Biochemist: The target is the bacterial phosphocarrier protein HPr: MVSRIIEITNKSGLHVRPAARLSKAAEHCSSKVEIVYEGTVINAKSLLNIVSKAIAKGTEVELRCTGTNEEEDLEYMAEAFQNLE

The starting nanobody is: EVQLVESGGGLVQPGGSLRLSCVGSGRTDSIYTMGWYRQAPGQEPEFLARIPRSGVAKYADSVKGRFTISRDLAKSTVYLQMDYLKPEDTAVYYCNAWLRLTLEDAWGQGTQVTVSS

A model of the two together, with the target as the first chain:
């Protein structure tokens, strides 16, 4: 398991459209991809799990990747957070 | 940007096999995963398989055990081995690449597979 702190910088935060892009990006990981927010572990491959927390711009979350490709998936997912709308 | 070209489609009898190939060109360093979808007339596109750079493939339940995806990273090529083909497998088969920075799909033009006696 590897992890990184990510600040949510896009205007909308993790609203429906950015959340959909993020969950689709996570589906392309072989790793388990999790977002940790306020002690809650969110499955990043689930659009509904992401949207339900209404995580706003300026929030810090922990991005976790677990698997044989965890280091590459972590870098890729960190880039995905930077390319949200 | 990224172009994908499929090959290997054709006519095959039920129970037969085909191997599809898809070659990527252009900015292939942007490709994160490659995969295959299919679309039969009047139906929605169906996900079949995808494979990341690590080689750990994911399959749709409908083709698990019959189809095998593989990837040659050096050639930017993905393959789909299709065994025990059924008439229900008749469709246009599309190669897909997921692009890491733009978070977009790239698509090939498709190759026809027809399973008929």
């Amino acid at each position: 398991m590897v992890s990184r702190i990510i600040e949510i910088t896009n205007k909308s935060g993790l609203h429906v459209r950015p959340a959909a892009r993020l969950s689709k990006a996570a589906e392309h990981c072989s790793s388990k991809v999790e977002i940790v927010y306020e002690g809650t572990v969110i499955n990043a491959k689930s659009l509904l799990n992401i949207v339900s927390k209404a995580i706003a711009k300026g929030t810090e979350v922990e991005l976790r990747c677990t698997g044989t490709n965890e280091e590459e998936d972590l870098e890729y997912m960190a880039e995905a957070f930077q390319n949200l709308e | 940007e990224v172009q994908l070209v499929e090959s290997g489609g054709g006519l095959v009898q039920p129970g037969g096999s085909l191997r599809l190939s898809c070659v990527g060109s252009g900015r292939t360093d942007s490709i994160y995963t490659m995969g295959w979808y299919r679309q039969a007339p009047g139906q929605e596109p169906e996900f079949l398989a995808r494979i990341p750079r690590s080689g750990v493939a994911k399959y749709a339940d409908s083709v698990k055990g019959r189809f095998t995806i593989s990837r040659d990273l050096a050639k930017s090529t993905v393959y789909l081995q299709m065994d025990y083909l059924k008439p229900e497998d008749t469709a246009v088969y599309y190669c897909n690449a997921w692009l890491r920075l733009t978070l977009e799909d790239a698509w090939g033009q498709g190759t026809q597979v027809t399973v008929s006696s």

How does it sit?

Structural biologist: It lies across a mostly helical face of HPr. The binder's Y32, T33, R50 and W98 gather around target H28. In CDR3, W98 and R100 rest against target Y76, while R100 and D105 form salt bridges with target E79 and K24. Numbering is sequential along each chain, not by an antibody scheme. Every structure and effect we discuss is computed, not measured.

Biochemist: Binder S54, in CDR2, rests against target N69, and R100 has its contacts with Y76 and E79. Does S54->D/R100->P strengthen binding?

Structural biologist: No, predicted binding gets far weaker, and the mutant has no reliable pose. Proline cannot form the salt bridge and constrains the loop, while aspartate brings negative charge toward an acidic patch. Either could be responsible.

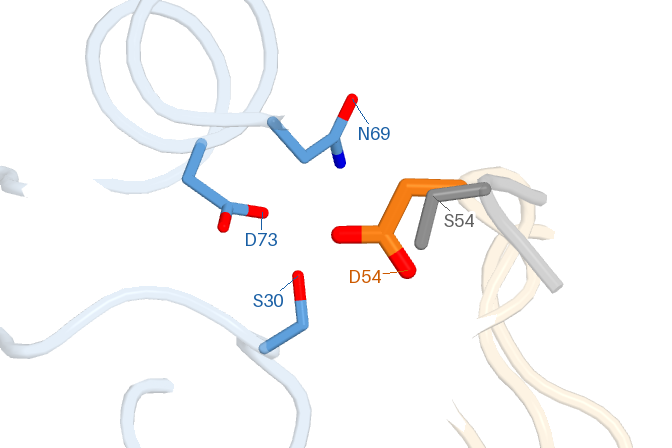
S54->D laid onto the parent's pose near target S30, N69 and D73, with the old side chain gray, the new one orange and target residues blue. These views use one predicted model apiece and draw its polar contacts as dashes; a bond that most other predictions lack is treated as absent in the text.

Biochemist: Binder T33, in CDR1, packs and hydrogen-bonds with target H28. Evaluate T33->Q/R100->W, again replacing the arginine on Y76 and E79: better binder, worse or equivalent?

Structural biologist: A far worse binder, by prediction, with no trustworthy placement. Glutamine may be too long for threonine's spot, and tryptophan offers E79 no positive charge, but their effects can't be separated.

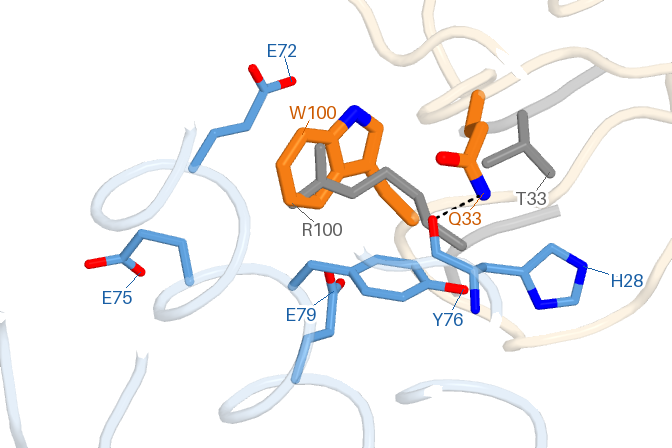
T33->Q/R100->W with target H28, E72, Y76 and E79.

Biochemist: Binder P52, in CDR2, only grazes target H28 and S30. W98 lies against K24, A25, H28 and Y76, hydrogen-bonding to that tyrosine. Can P52->T/W98->Q be regarded as beneficial?

Structural biologist: No, it is predicted to be severely detrimental, and the docking becomes uncertain. I suspect the loss of a broad ring between two target helices, though removing proline could also loosen CDR2.

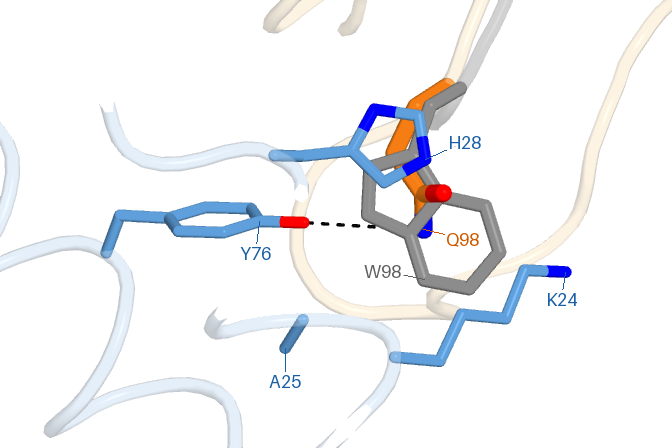
W98->Q with target K24, A25, H28 and Y76.

Biochemist: Is the binder improved by R100->S alone, changing the residue that meets target Y76 and E79?

Structural biologist: It appears not; modelled binding worsens. Serine still touches Y76, its backbone hydrogen-bonds to target N83, and binder L103 also reaches N83. But the salt bridge is gone, as is binder Y32's packing against E72. The long, positive side chain seems worth more than the new contacts.

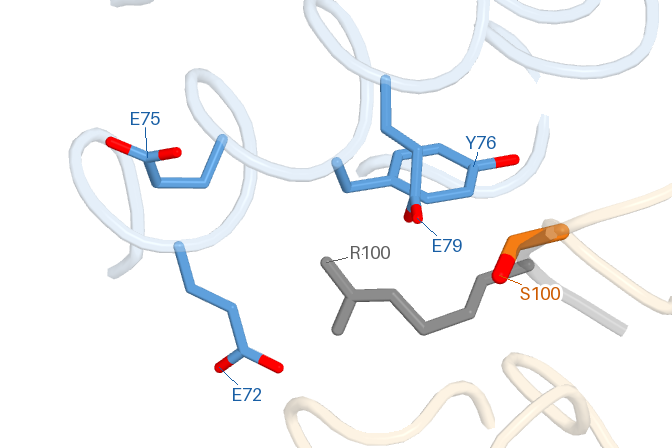
R100->S with target E72, E75, Y76 and E79.

Biochemist: In CDR2, R50 leans on target H28 and V56 brushes target T68. Does R50->N/V56->T leave affinity intact?

Structural biologist: No, predicted affinity drops. N50 hardly reaches H28, T56 has no lasting contact, and binder W98 loses its packing with Y76. Binder K58 gains a hydrogen bond to the backbone of target E27, and L103 meets N83, apparently without compensating. Asparagine may be too short, though the valine change could contribute.

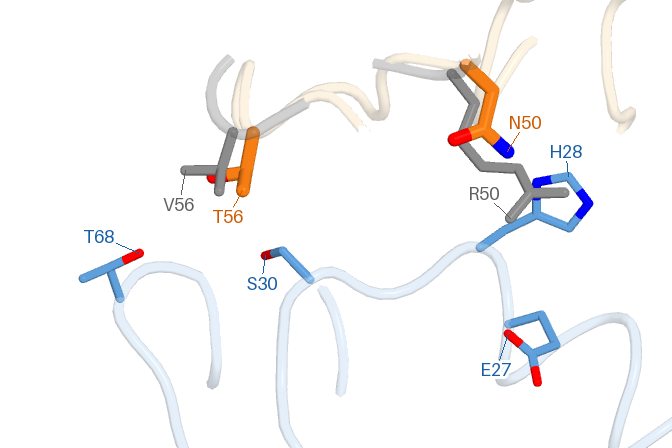
R50->N/V56->T with target E27, H28, S30 and T68.

Biochemist: Binder L103, in CDR3, nestles against target R21 and A80. Does L103->I strengthen binding?

Structural biologist: No, binding is predicted to get much weaker, with no dependable pose. Isoleucine is just as large and hydrophobic but branches nearer the backbone, so shape probably matters, either for fitting the target or for holding the loop's conformation.

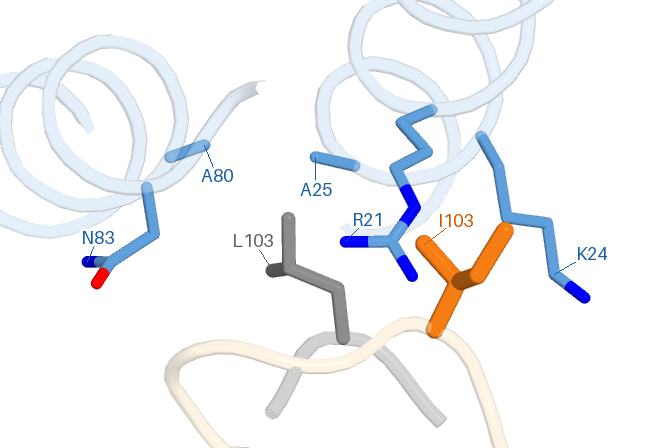
L103->I with target R21, K24, A25, A80 and N83.

Biochemist: Binder S54 sits against target N69, and K58, also in CDR2, skims E27. How would you rate S54->G/K58->T?

Structural biologist: As a better binder in the predictions, and it becomes the parent sequence. G54 only lightly touches target N69 and E72, and T58 holds no steady contact, so contacts don't explain the gain. Glycine might let the loop settle more comfortably, but neither mutation appears alone.

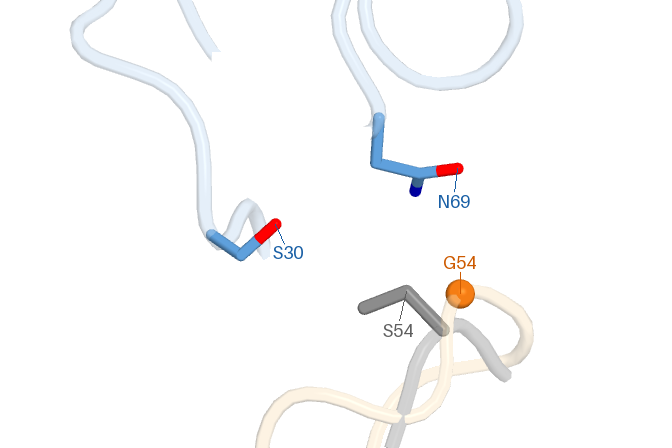
S54->G with target S30 and N69.

Biochemist: The binder's own S30, in CDR1, has no persistent contact with HPr. Can S30->R be regarded as beneficial?

Structural biologist: Yes, it is predicted to be beneficial, and it joins the parent sequence. Arginine makes no persistent contact either. Longer-range attraction to the target's acidic residues is plausible, but that is an inference.

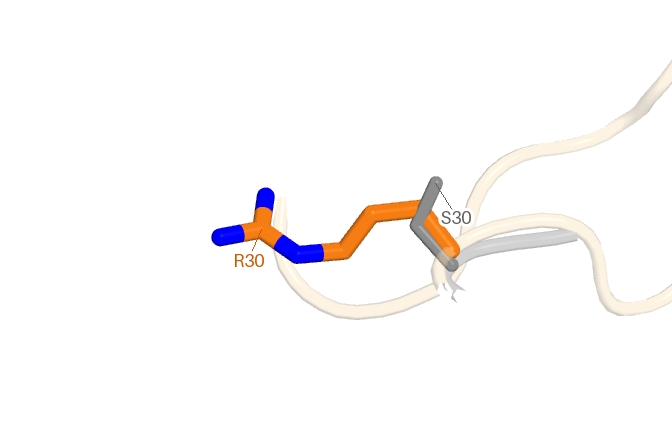
Binder S30->R, with no target residue near enough to be drawn.

Biochemist: In CDR3, L99 makes no regular contact with the target, and T102 hydrogen-bonds to target R21 through its backbone. Is the binder improved by L99->D/T102->H?

Structural biologist: It appears so in the model, and both mutations enter the parent sequence. D99 stays off the target, and H102 keeps the backbone bond. Binder V56 now packs against T68, while Y32 loses a hydrogen bond to the backbone of E72. These shifts give no clear explanation, and neither mutation can take the credit alone.

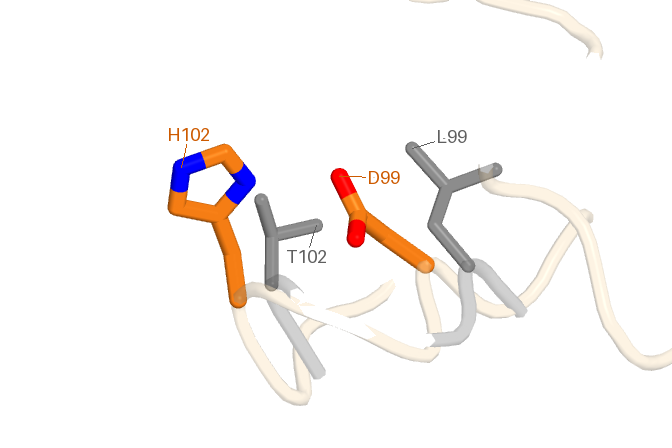
L99->D/T102->H, with no target residue near enough to be drawn.

Biochemist: Binder L101, in the same loop, lies against target E79. Is affinity preserved with L101->Y?

Structural biologist: No, computed affinity falls. Tyrosine leaves E79 and merely grazes N83, although the backbone of binder R100 gains a hydrogen bond to N83. The large ring may be awkward to accommodate at this edge of the site.

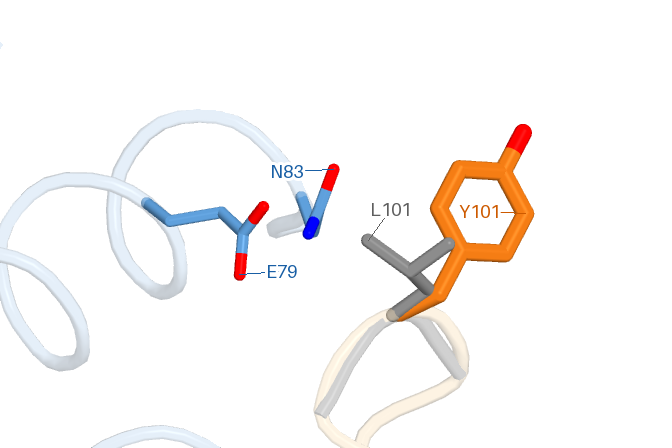
L101->Y with target E79 and N83.

Biochemist: Binder Y32, in CDR1, packs against target E72 and Y76 and hydrogen-bonds to D73. R100 still meets Y76 and E79. Does Y32->V/R100->L strengthen binding?

Structural biologist: No, predicted binding is far weaker, and no convincing pose emerges. Valine lacks the ring and hydroxyl, and leucine lacks the charge. The acidic patch probably suits neither, though I can't divide the blame.

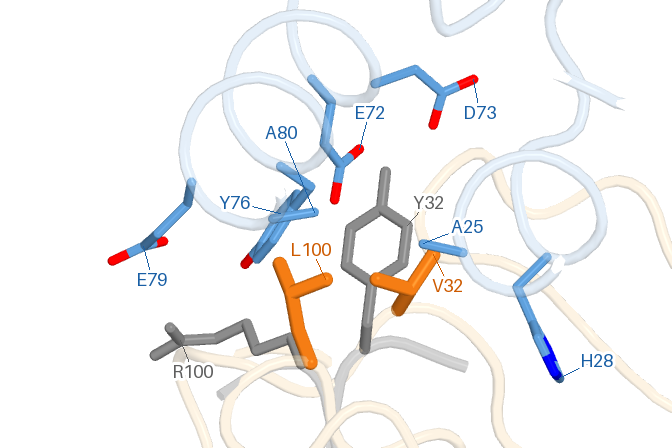
Y32->V/R100->L with target H28, E72, D73, Y76 and E79.

Biochemist: Evaluate R100->S in the present parent sequence, where the arginine still engages target Y76 and E79. Better, worse or equivalent?

Structural biologist: Worse, according to the prediction. Serine keeps Y76 but loses the salt bridge, and binder L101 slips off E79. Binder R30 now pairs with E79, and Y32 hydrogen-bonds to N69. A charge supplied from another loop apparently doesn't replace arginine at 100.

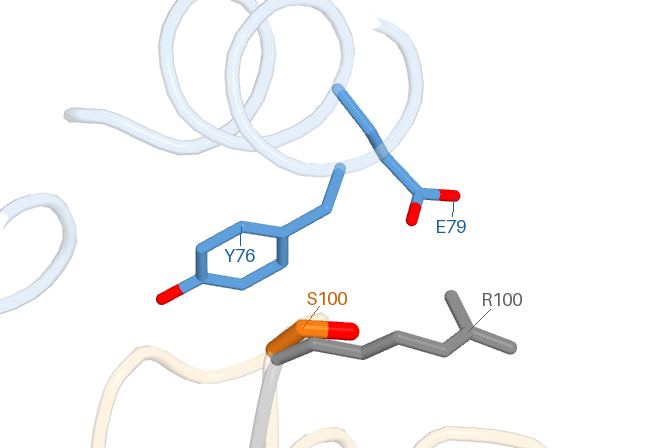
R100->S with target Y76 and E79.

Biochemist: Binder V56 now contacts target S30, T68 and N69. W98 still covers K24, A25, H28 and Y76, with its hydrogen bond to Y76. Is V56->G/W98->F beneficial?

Structural biologist: No, it is predicted to be about neutral, so the parent sequence stays. Phenylalanine packs against the same residues without the hydrogen bond, while G56 only skims S30 and T68. Binder P52 picks up target S30, Y32 bonds to the backbone of E72, and L101 loses E79. The aromatic surface at 98 seems more important than its hydrogen bond, unless the other changes mask a cost.

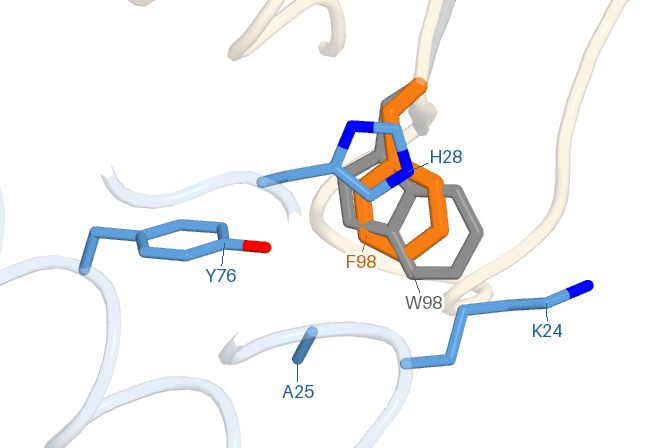
W98->F with target K24, A25, H28 and Y76.

Biochemist: Binder R50 rests on target H28 and now hydrogen-bonds to the backbone of E27, while T58 just touches target S30. Is the binder improved by R50->T/T58->S?

Structural biologist: It appears not; predicted binding worsens. Neither new residue keeps hold of the target. Binder R53 gains packing with E72, but G54 loses its backbone bond to E72, and V56 comes away from S30 and T68. As with asparagine, a short residue at 50 may fail to anchor CDR2, though both mutants carry a second change.

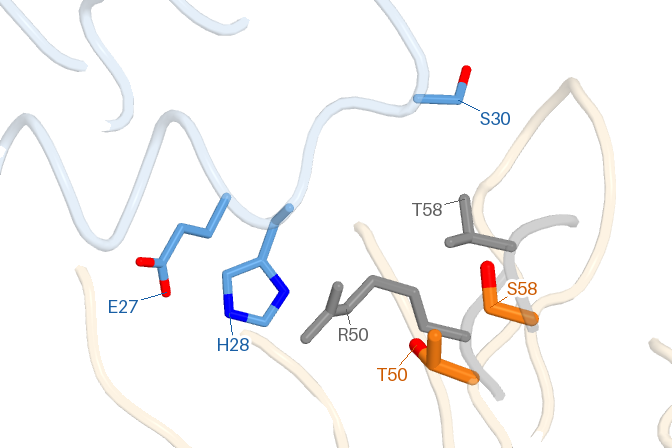
R50->T/T58->S with target E27, H28 and S30.

Biochemist: Does L101->T, replacing the leucine against target E79, leave affinity intact?

Structural biologist: Yes, predicted affinity is about the same, and the parent sequence is retained. Threonine gives up E79 and only brushes N83, and binder G54 loses its backbone bond to E72. Since tyrosine also leaves E79, its penalty more likely reflects bulk than that missing contact.

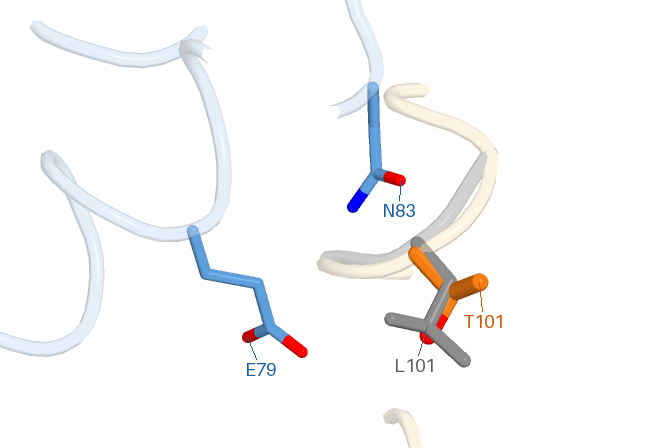
L101->T with target E79 and N83.

Biochemist: Binder Y32 engages target E72, D73 and Y76, and T33 packs and hydrogen-bonds with H28. Does Y32->L/T33->Y strengthen binding?

Structural biologist: No, modelled binding gets far weaker, and the mutant can't be placed with confidence. Leucine cannot hydrogen-bond to D73, and a tyrosine at 33 may crowd H28. Either or both could matter.

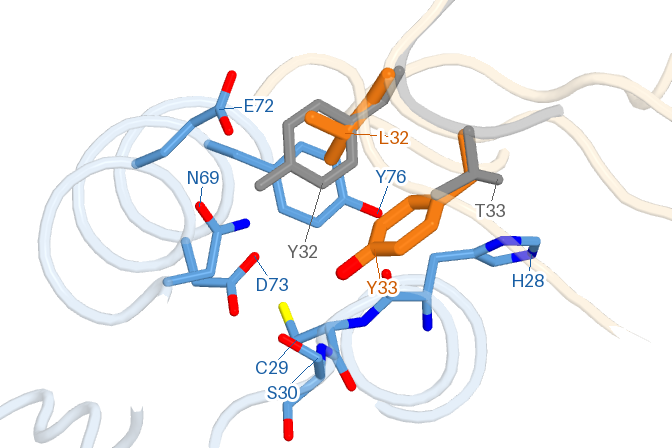
Y32->L/T33->Y laid onto the parent's pose near target H28, E72, D73 and Y76.

Biochemist: Which design comes out best overall?

Structural biologist: The one carrying S30->R/S54->G/K58->T/L99->D/T102->H, predicted to bind far better than the start, with a confidently modelled interface: EVQLVESGGGLVQPGGSLRLSCVGSGRTDRIYTMGWYRQAPGQEPEFLARIPRGGVATYADSVKGRFTISRDLAKSTVYLQMDYLKPEDTAVYYCNAWDRLHLEDAWGQGTQVTVSS

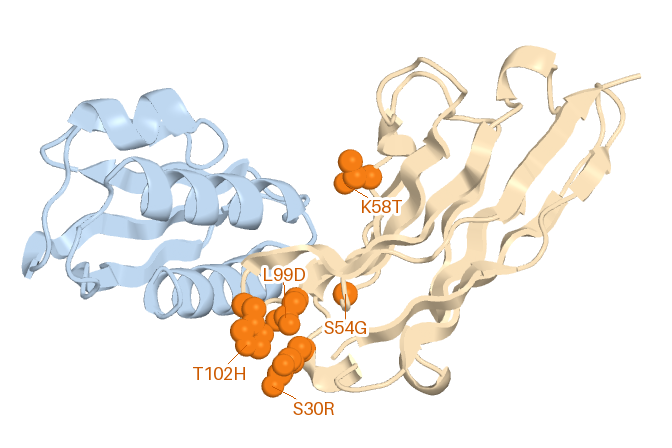
The whole final complex, with the target pale blue, the binder pale orange and side chains that differ from the start as orange spheres.

Biochemist: So what does this target want from a binder?

Structural biologist: The predictions favor an aromatic ring at binder position 98, tryptophan or apparently phenylalanine, over target K24, A25, H28 and Y76. They favor arginine at 100 for Y76 and E79, and leucine at 103 for R21, A80 and N83. Binder Y32 against E72, D73 and Y76, the small polar T33 at H28, and the long R50 at E27 and H28 also look worth keeping, though they change only in double mutants. Binder D105 pairs with K24 but is never varied.

The predicted gains come around that core, from arginine at 30, glycine at 54 with threonine at 58, and aspartate at 99 with histidine at 102, none through an obvious new side-chain contact. The predictions argue against removing the charge at 100, isoleucine at 103 and a bulky ring at 101, and more tentatively against shortening 50, enlarging 33, or losing the ring at 32 or 98.